# Antibody variants against an AsnC family protein

The target is an AsnC family protein from Actinomycetota: MERTERHKTDALVKARRQVDAVRVAQDELEVFIARARYWGATWSEIADALGISRQSAHERYRHLRYNPADRTAWHEPPLPI

The starting antibody Fv, numbered sequentially along each chain: VH: QVQLQESGPGLVKPSETLSLTCTVSGFSVSDHNLHWVRQAPGKGLEWLGVIYISGRPLYNTPFTSRLTISVDTSKNQFSLKLSSVTAADTAVYYCARSKGYYFDHWGQGTLVTVSS VL: EIVLTQSPDFQSVTPKEKVTITCRASQSVSYKLHWYQQKPDQSPKLLIKHSSLLMSGIPSRFSGSGSGTDFTLTINSLEAEDAATYYCQQGYGWPVTFGQGTKLEIK

Co-folded model of the target and the binder:
Amino acid sequence: MERTERHKTDALVKARRQVDAVRVAQDELEVFIARARYWGATWSEIADALGISRQSAHERYRHLRYNPADRTAWHEPPLPI
Amino acid sequence: QVQLQESGPGLVKPSETLSLTCTVSGFSVSDHNLHWVRQAPGKGLEWLGVIYISGRPLYNTPFTSRLTISVDTSKNQFSLKLSSVTAADTAVYYCARSKGYYFDHWGQGTLVTVSS
Amino acid sequence: EIVLTQSPDFQSVTPKEKVTITCRASQSVSYKLHWYQQKPDQSPKLLIKHSSLLMSGIPSRFSGSGSGTDFTLTINSLEAEDAATYYCQQGYGWPVTFGQGTKLEIK
């Protein structure tokens, strides 16, 4: 009983940390794509890095913008378009 | 330290143009997306528009014919002009800085009353 | 446009109690949902960005969760200084929109 409860609690704590980590990674992905575009990456190069087609990369991210001053990214205009 | 400060007339007559200036310090107006948001007395927050670092403005639909947002880089300011005002435009007006589309810094707000 | 509906509109709360405020979006905003605190005669203050990421300097009694359409702001042990109006805001879809606000008062 005590061992079972300890294992359950530990798993839930780790799951919560992983949810937060996934969100951070999703946010960083768009920043890195936008940064790569800002510094001249082609859609083919981005598609290769992401493991998707060039057309999918362009369709999903072509409106991304990058601010080098604070290293943030955004869609312009906001989605959905 | 990052700071934004609204300034302008607190009283505007109906049909005239509401004109406000946001003076910023701790960053350049050319380096961040900058927004205007307003709040009618006792009401919620309403997004008016943005001027992006590119200089391109984008206005919320109800304001496209009346609103101009512009930047003066030499004074480190950006401004709002809202034409043909009515009593419905009475509100506290905030300037704000965003990262992406969340607002990390706000001015203190300035009340503008539209009254005959 | 994406409508954000907060619940409740108003709540009177005893200090030290747990408070939960919800925000429901009319369509998915992914994790791009942010929470602000506004005290009387003050500008809004960003508490939480991206659903659950607490801003620097914000007390740990504040937490957020959710993605998609259903989001929650939690204050685990209410302090007197937490009396304020709370707004959710989405930055995913055009135009940027705010919830109607939730006013918390101390009993």

Every structure and outcome here is a computed prediction, and none has been measured.

1. What happens with VH I53T/VL G93M? In the starting design, our first incumbent, VH I53 in CDR-H2 rests against target N67 and W74, while VL G93 in CDR-L3 has no lasting contact. The variant ranks lower and is set aside. It has no reliable modelled pose, so we can only infer the cause: threonine may offer too little nonpolar surface, or methionine may disturb a loop shaped around glycine.

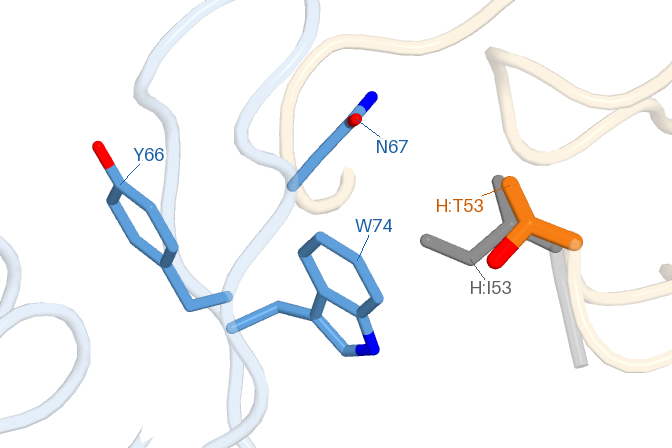
VH I53T, overlaid on the earlier design's pose near target Y66, N67 and W74, with the old side chain gray, the new one orange and target residues blue. Throughout, dashed lines are the polar contacts of just the one model drawn; the text follows the consensus of the predictions, so the two can differ.

2. Is there room for the larger side chains of VH N33M/Y52W? VH N33 in CDR-H1 and VH Y52 in CDR-H2 both lie against target W74, and the tyrosine also meets target E76. Predicted affinity is far lower, so the incumbent stays. The variant cannot be placed with confidence. Crowding around the target's tryptophan is plausible, though we cannot blame either mutation individually.

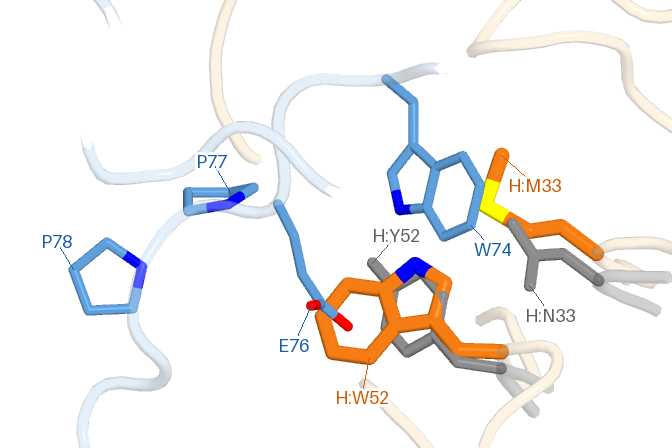
VH Y52W and N33M with target W74, E76, P77 and P78.

3. What should we expect from VH Y101M/VL S52D? VH Y101 in CDR-H3 touches target W74 and H75 and hydrogen-bonds to the latter's backbone; VL S52 in CDR-L2 hydrogen-bonds to target R23. The pair underperforms badly in silico and is dropped, leaving no dependable pose. Aspartate might seem a natural partner for arginine, but target D20 lies one helical turn away and could repel it. Methionine may also be a poor fit, and the two effects cannot be separated.

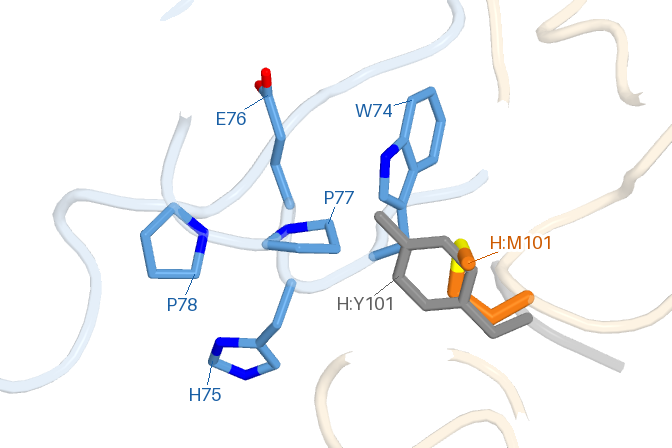
VH Y101M beside the target stretch from W74 to P78.

4. How does VH Y52L fare alone? The tyrosine it replaces lies against target W74 and E76. This variant is predicted to bind more weakly, and we keep the incumbent. Its placement is uncertain, but a reasonable inference is that this site prefers a flat, six-membered ring, whose shape and reach a branched leucine cannot reproduce.

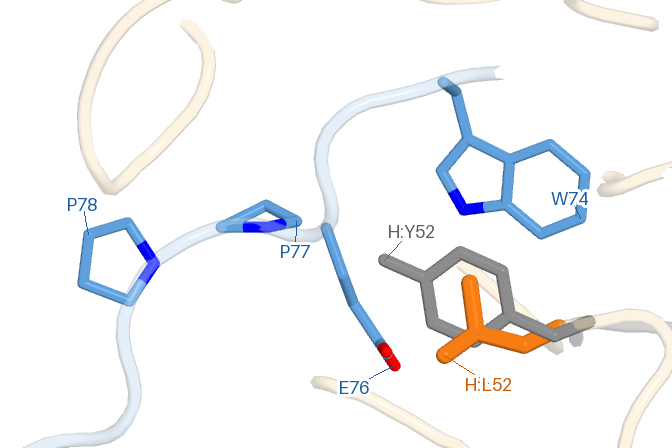
VH Y52L with target W74, E76, P77 and P78.

5. What does VH H32P/G100S do? VH H32 in CDR-H1 touches and hydrogen-bonds to target D70, while VH G100 in CDR-H3 only grazes target T72, A73 and W74. The combination is predicted to be severely damaging and is discarded. No trustworthy pose emerges, but either mutation could reshape a loop: proline restricts the backbone and cannot make histidine's hydrogen bond, and serine is less conformationally free than glycine.

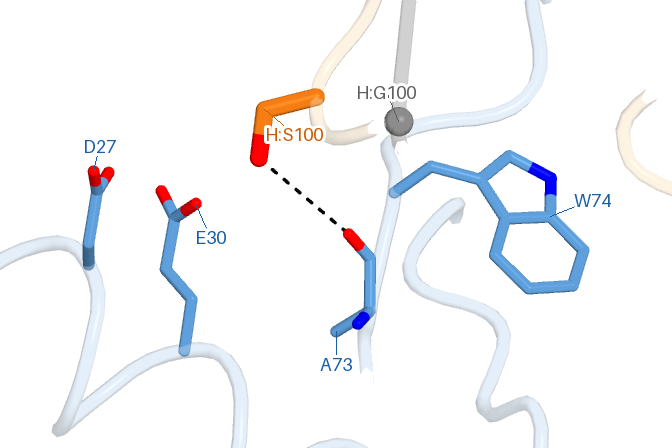
VH G100S with target D27, E30, A73 and W74.

6. What if we replace two tyrosines, with VH Y101N/VL Y31F? The first contacts target W74 and H75, and the second, in CDR-L1, contacts target Q26 and D27; each also hydrogen-bonds to the target's backbone. The variant ranks about the same, leaving the incumbent in place. VH N101 has no persistent contact, VL F31 leans on target R23, and VH R56 picks up target L79. Apparently neither tyrosine is essential, although gains could be masking losses.

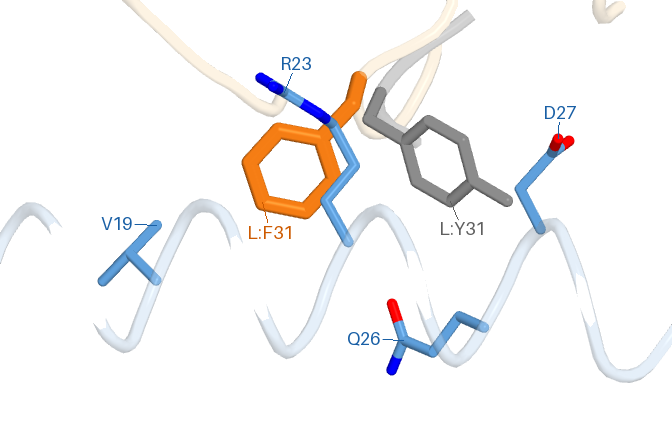
VL Y31F with target V19, R23, Q26 and D27.

7. Does VH K99N make a difference? The original lysine, in CDR-H3, sits against target T72. The variant is predicted to bind much more weakly and goes no further. Without a reliable pose, we can only suggest that the short, neutral asparagine lacks the necessary reach, or that a positive charge matters near target D70.

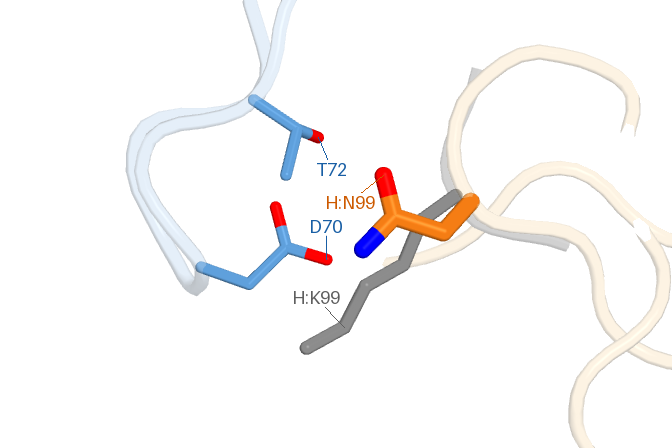
VH K99N with target D70 and T72.

8. And what about VH K99H? The same lysine, with its contact on target T72, now gives way to a ring. Predicted affinity is lower than the incumbent's, so lysine stays. Again the pose is unresolved. Histidine is shorter than lysine and mostly uncharged at neutral pH, so both replacements fit a preference for length, charge or both.

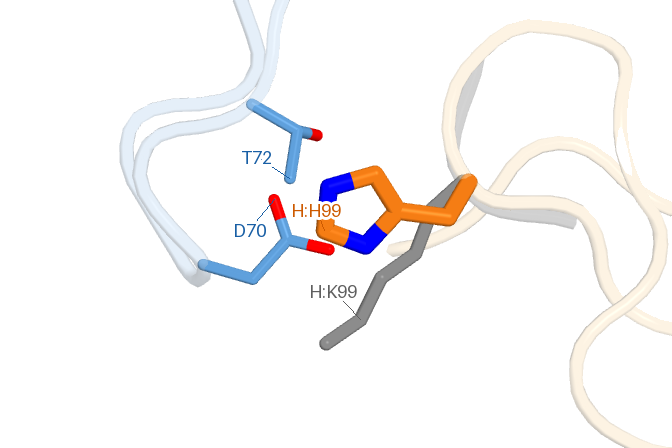
VH K99H with target D70 and T72.

9. What follows from VH S98Q? This CDR-H3 serine makes no consistent contact with the target. The variant outperforms the starting design in silico and becomes the incumbent. Glutamine just brushes target D70 and W74. Elsewhere, VH R56 gains contact with target L79 and VH Y101 gains a hydrogen bond to target H75, while VH I53 leaves target W74. Such light direct contact suggests an indirect benefit, perhaps through the positioning of neighbouring loops.

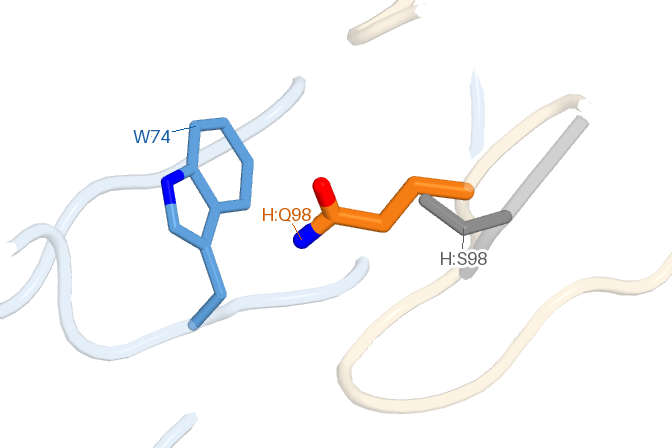
VH S98Q with target W74.

10. What is one hydroxyl worth, as removed by VL Y31F alone? In the new incumbent, VL Y31 lies against target R23 and Q26. Predicted affinity is essentially unchanged, and the mutation is not carried forward. Phenylalanine keeps the contact with target R23. VL K32 gains a salt bridge to target D27, while VH Y101 loses its new hydrogen bond to target H75. The hydroxyl seems dispensable here.

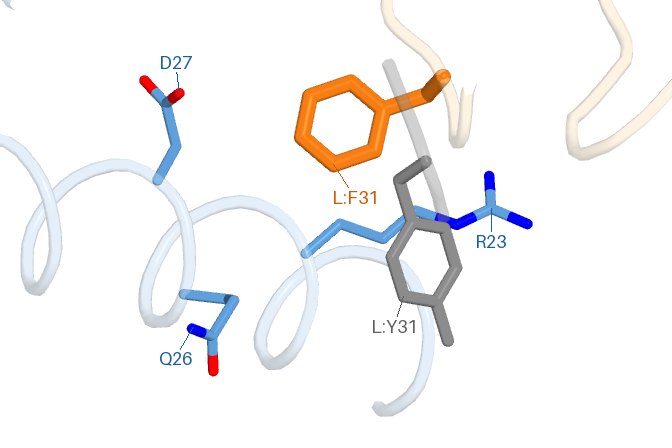
VL Y31F with target R23, Q26 and D27.

11. How do the nonpolar replacements VH N33L/R56M compare? VH N33 touches target W74. VH R56, in CDR-H2, forms a salt bridge with target E76, hydrogen-bonds to the backbone of target P77 and P78, and rests on target L79. The variant ranks lower, and the incumbent stands. Leucine still meets target W74 and methionine still meets target L79, but the arginine's polar bonds are gone. That loss is a likely cost, though the leucine and several contact shifts elsewhere may also contribute.

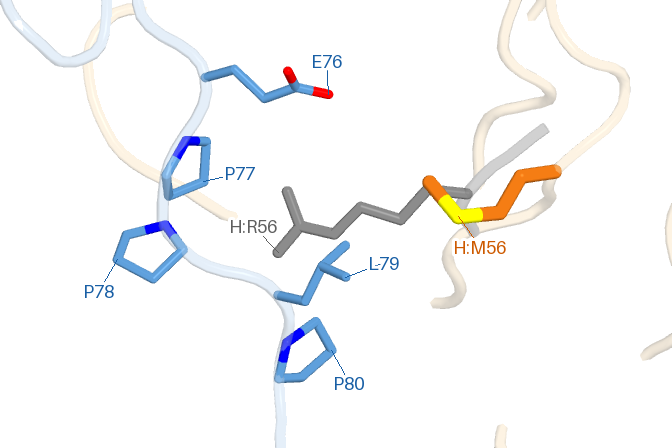
VH R56M beside the target stretch from E76 to P80.

12. Where would you rank VH L58F? This CDR-H2 leucine touches target P77 and P80. The variant is predicted to bind more tightly and takes over as incumbent. Phenylalanine contacts only target P77, which VH Y52 now meets too. Aromatic faces pair well with proline rings, which may explain the gain. The effects also spread: among other shifts, the VL Y92 backbone gains a hydrogen bond to target H75, while VH Y101 loses its bond to that residue's backbone.

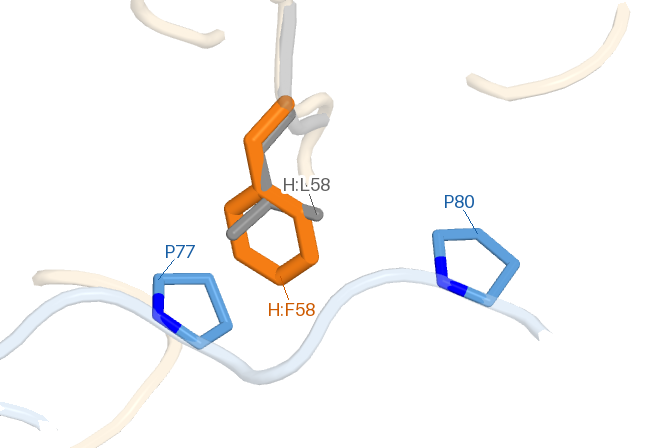
VH L58F with target P77 and P80.

13. What comes of VL S51I? The serine, in CDR-L2, only skims target R23. The mutation is predicted to be advantageous and joins the incumbent. Isoleucine settles against that arginine, plausibly because the charged tip sits on a hydrocarbon stem suited to nonpolar neighbours. Among other changes, VL L53 meets target D20 and VH I53 regains target W74, while VL K32 loses a salt bridge to target D27.

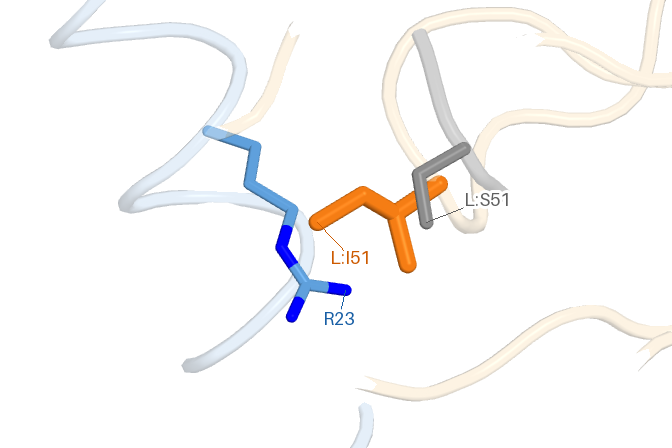
VL S51I with target R23.

14. How does VH Q98L/VL Y31F turn out? VH Q98 lightly touches target D70 and W74, and VL Y31 now rests on target Q26 and D27. The variant ranks far lower and is rejected. Phenylalanine keeps both contacts, but leucine has no stable one, and the VH G100 backbone loses a hydrogen bond to target T72. Since VL Y31F alone is tolerated in an earlier incumbent, suspicion falls on the leucine. Glutamine's polar amide may help hold CDR-H3 in shape.

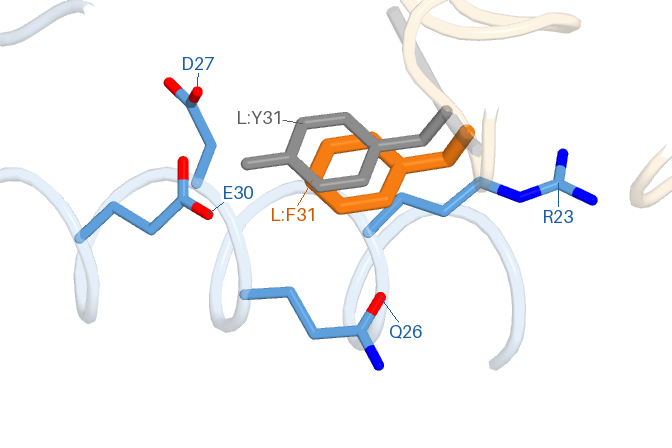
VL Y31F with target R23, Q26, D27 and E30.

15. What would you predict for VH Y52F/Y101N? VH Y52 contacts target W74, E76 and P77. VH Y101 touches target E30, W74 and H75, hydrogen-bonding to the first and to the backbone of the last. Predicted affinity is higher, and both mutations are kept. Phenylalanine stays on target E76 and P77, while asparagine merely grazes target D27 and A73. Target R23 gains contact with VL L53 and loses its hydrogen bond to VL S52. These contacts do not readily explain the gain, and neither mutation can take sole credit.

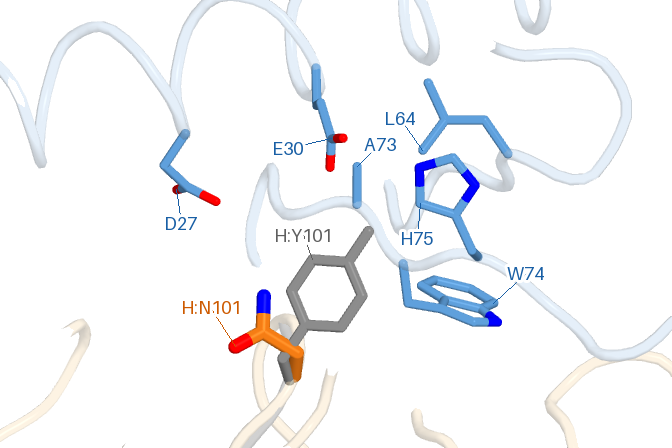
VH Y101N with target D27, E30, L64, A73, W74 and H75.

The best design overall carries VH Y52F/L58F/S98Q/Y101N and VL S51I, and ranks far higher than the start: VH: QVQLQESGPGLVKPSETLSLTCTVSGFSVSDHNLHWVRQAPGKGLEWLGVIFISGRPFYNTPFTSRLTISVDTSKNQFSLKLSSVTAADTAVYYCARQKGNYFDHWGQGTLVTVSS VL: EIVLTQSPDFQSVTPKEKVTITCRASQSVSYKLHWYQQKPDQSPKLLIKHISLLMSGIPSRFSGSGSGTDFTLTINSLEAEDAATYYCQQGYGWPVTFGQGTKLEIK

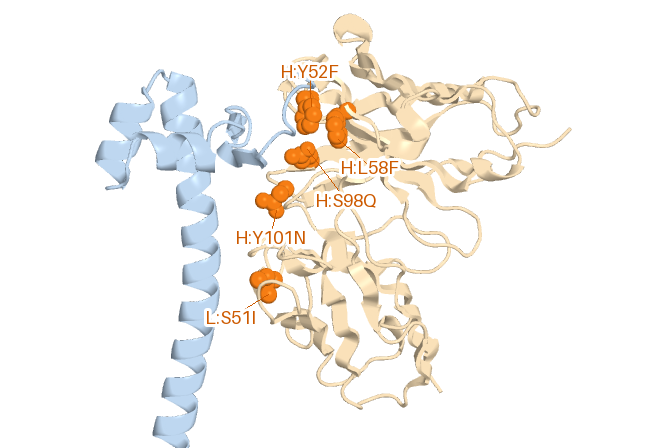
The whole final complex, with the target pale blue, the binder pale orange and side chains that differ from the start as orange spheres.

So what does this target want from a binder? Along the target's strands and loops from N67 to P80, the predictions favor aromatic rings around target P77, supplied by VH F52, VH F58 and VL W94. They favor long, positive side chains at VH 56, facing target E76, and at VH 99, beside target D70 and T72. VH N33 and I53 cover target W74, and glutamine is preferred at VH 98 despite making little contact.

On the target's helical surface, the predictions favor a nonpolar side chain at VL 51 against target R23. In the confidently modelled final interface, VL L53 adds nonpolar contact there, VL S52 hydrogen-bonds to target D20, and VL K32 pairs with target E30. Either tyrosine or phenylalanine serves at VL 31, and VH 101 need not be aromatic.

The predictions argue against leucine at VH 52, asparagine or histidine at VH 99, and probably leucine at VH 98. They also disfavor VH N33M/Y52W, VH H32P/G100S, VH N33L/R56M, VH I53T/VL G93M and VH Y101M/VL S52D, though each of those warnings applies to the pair as a whole.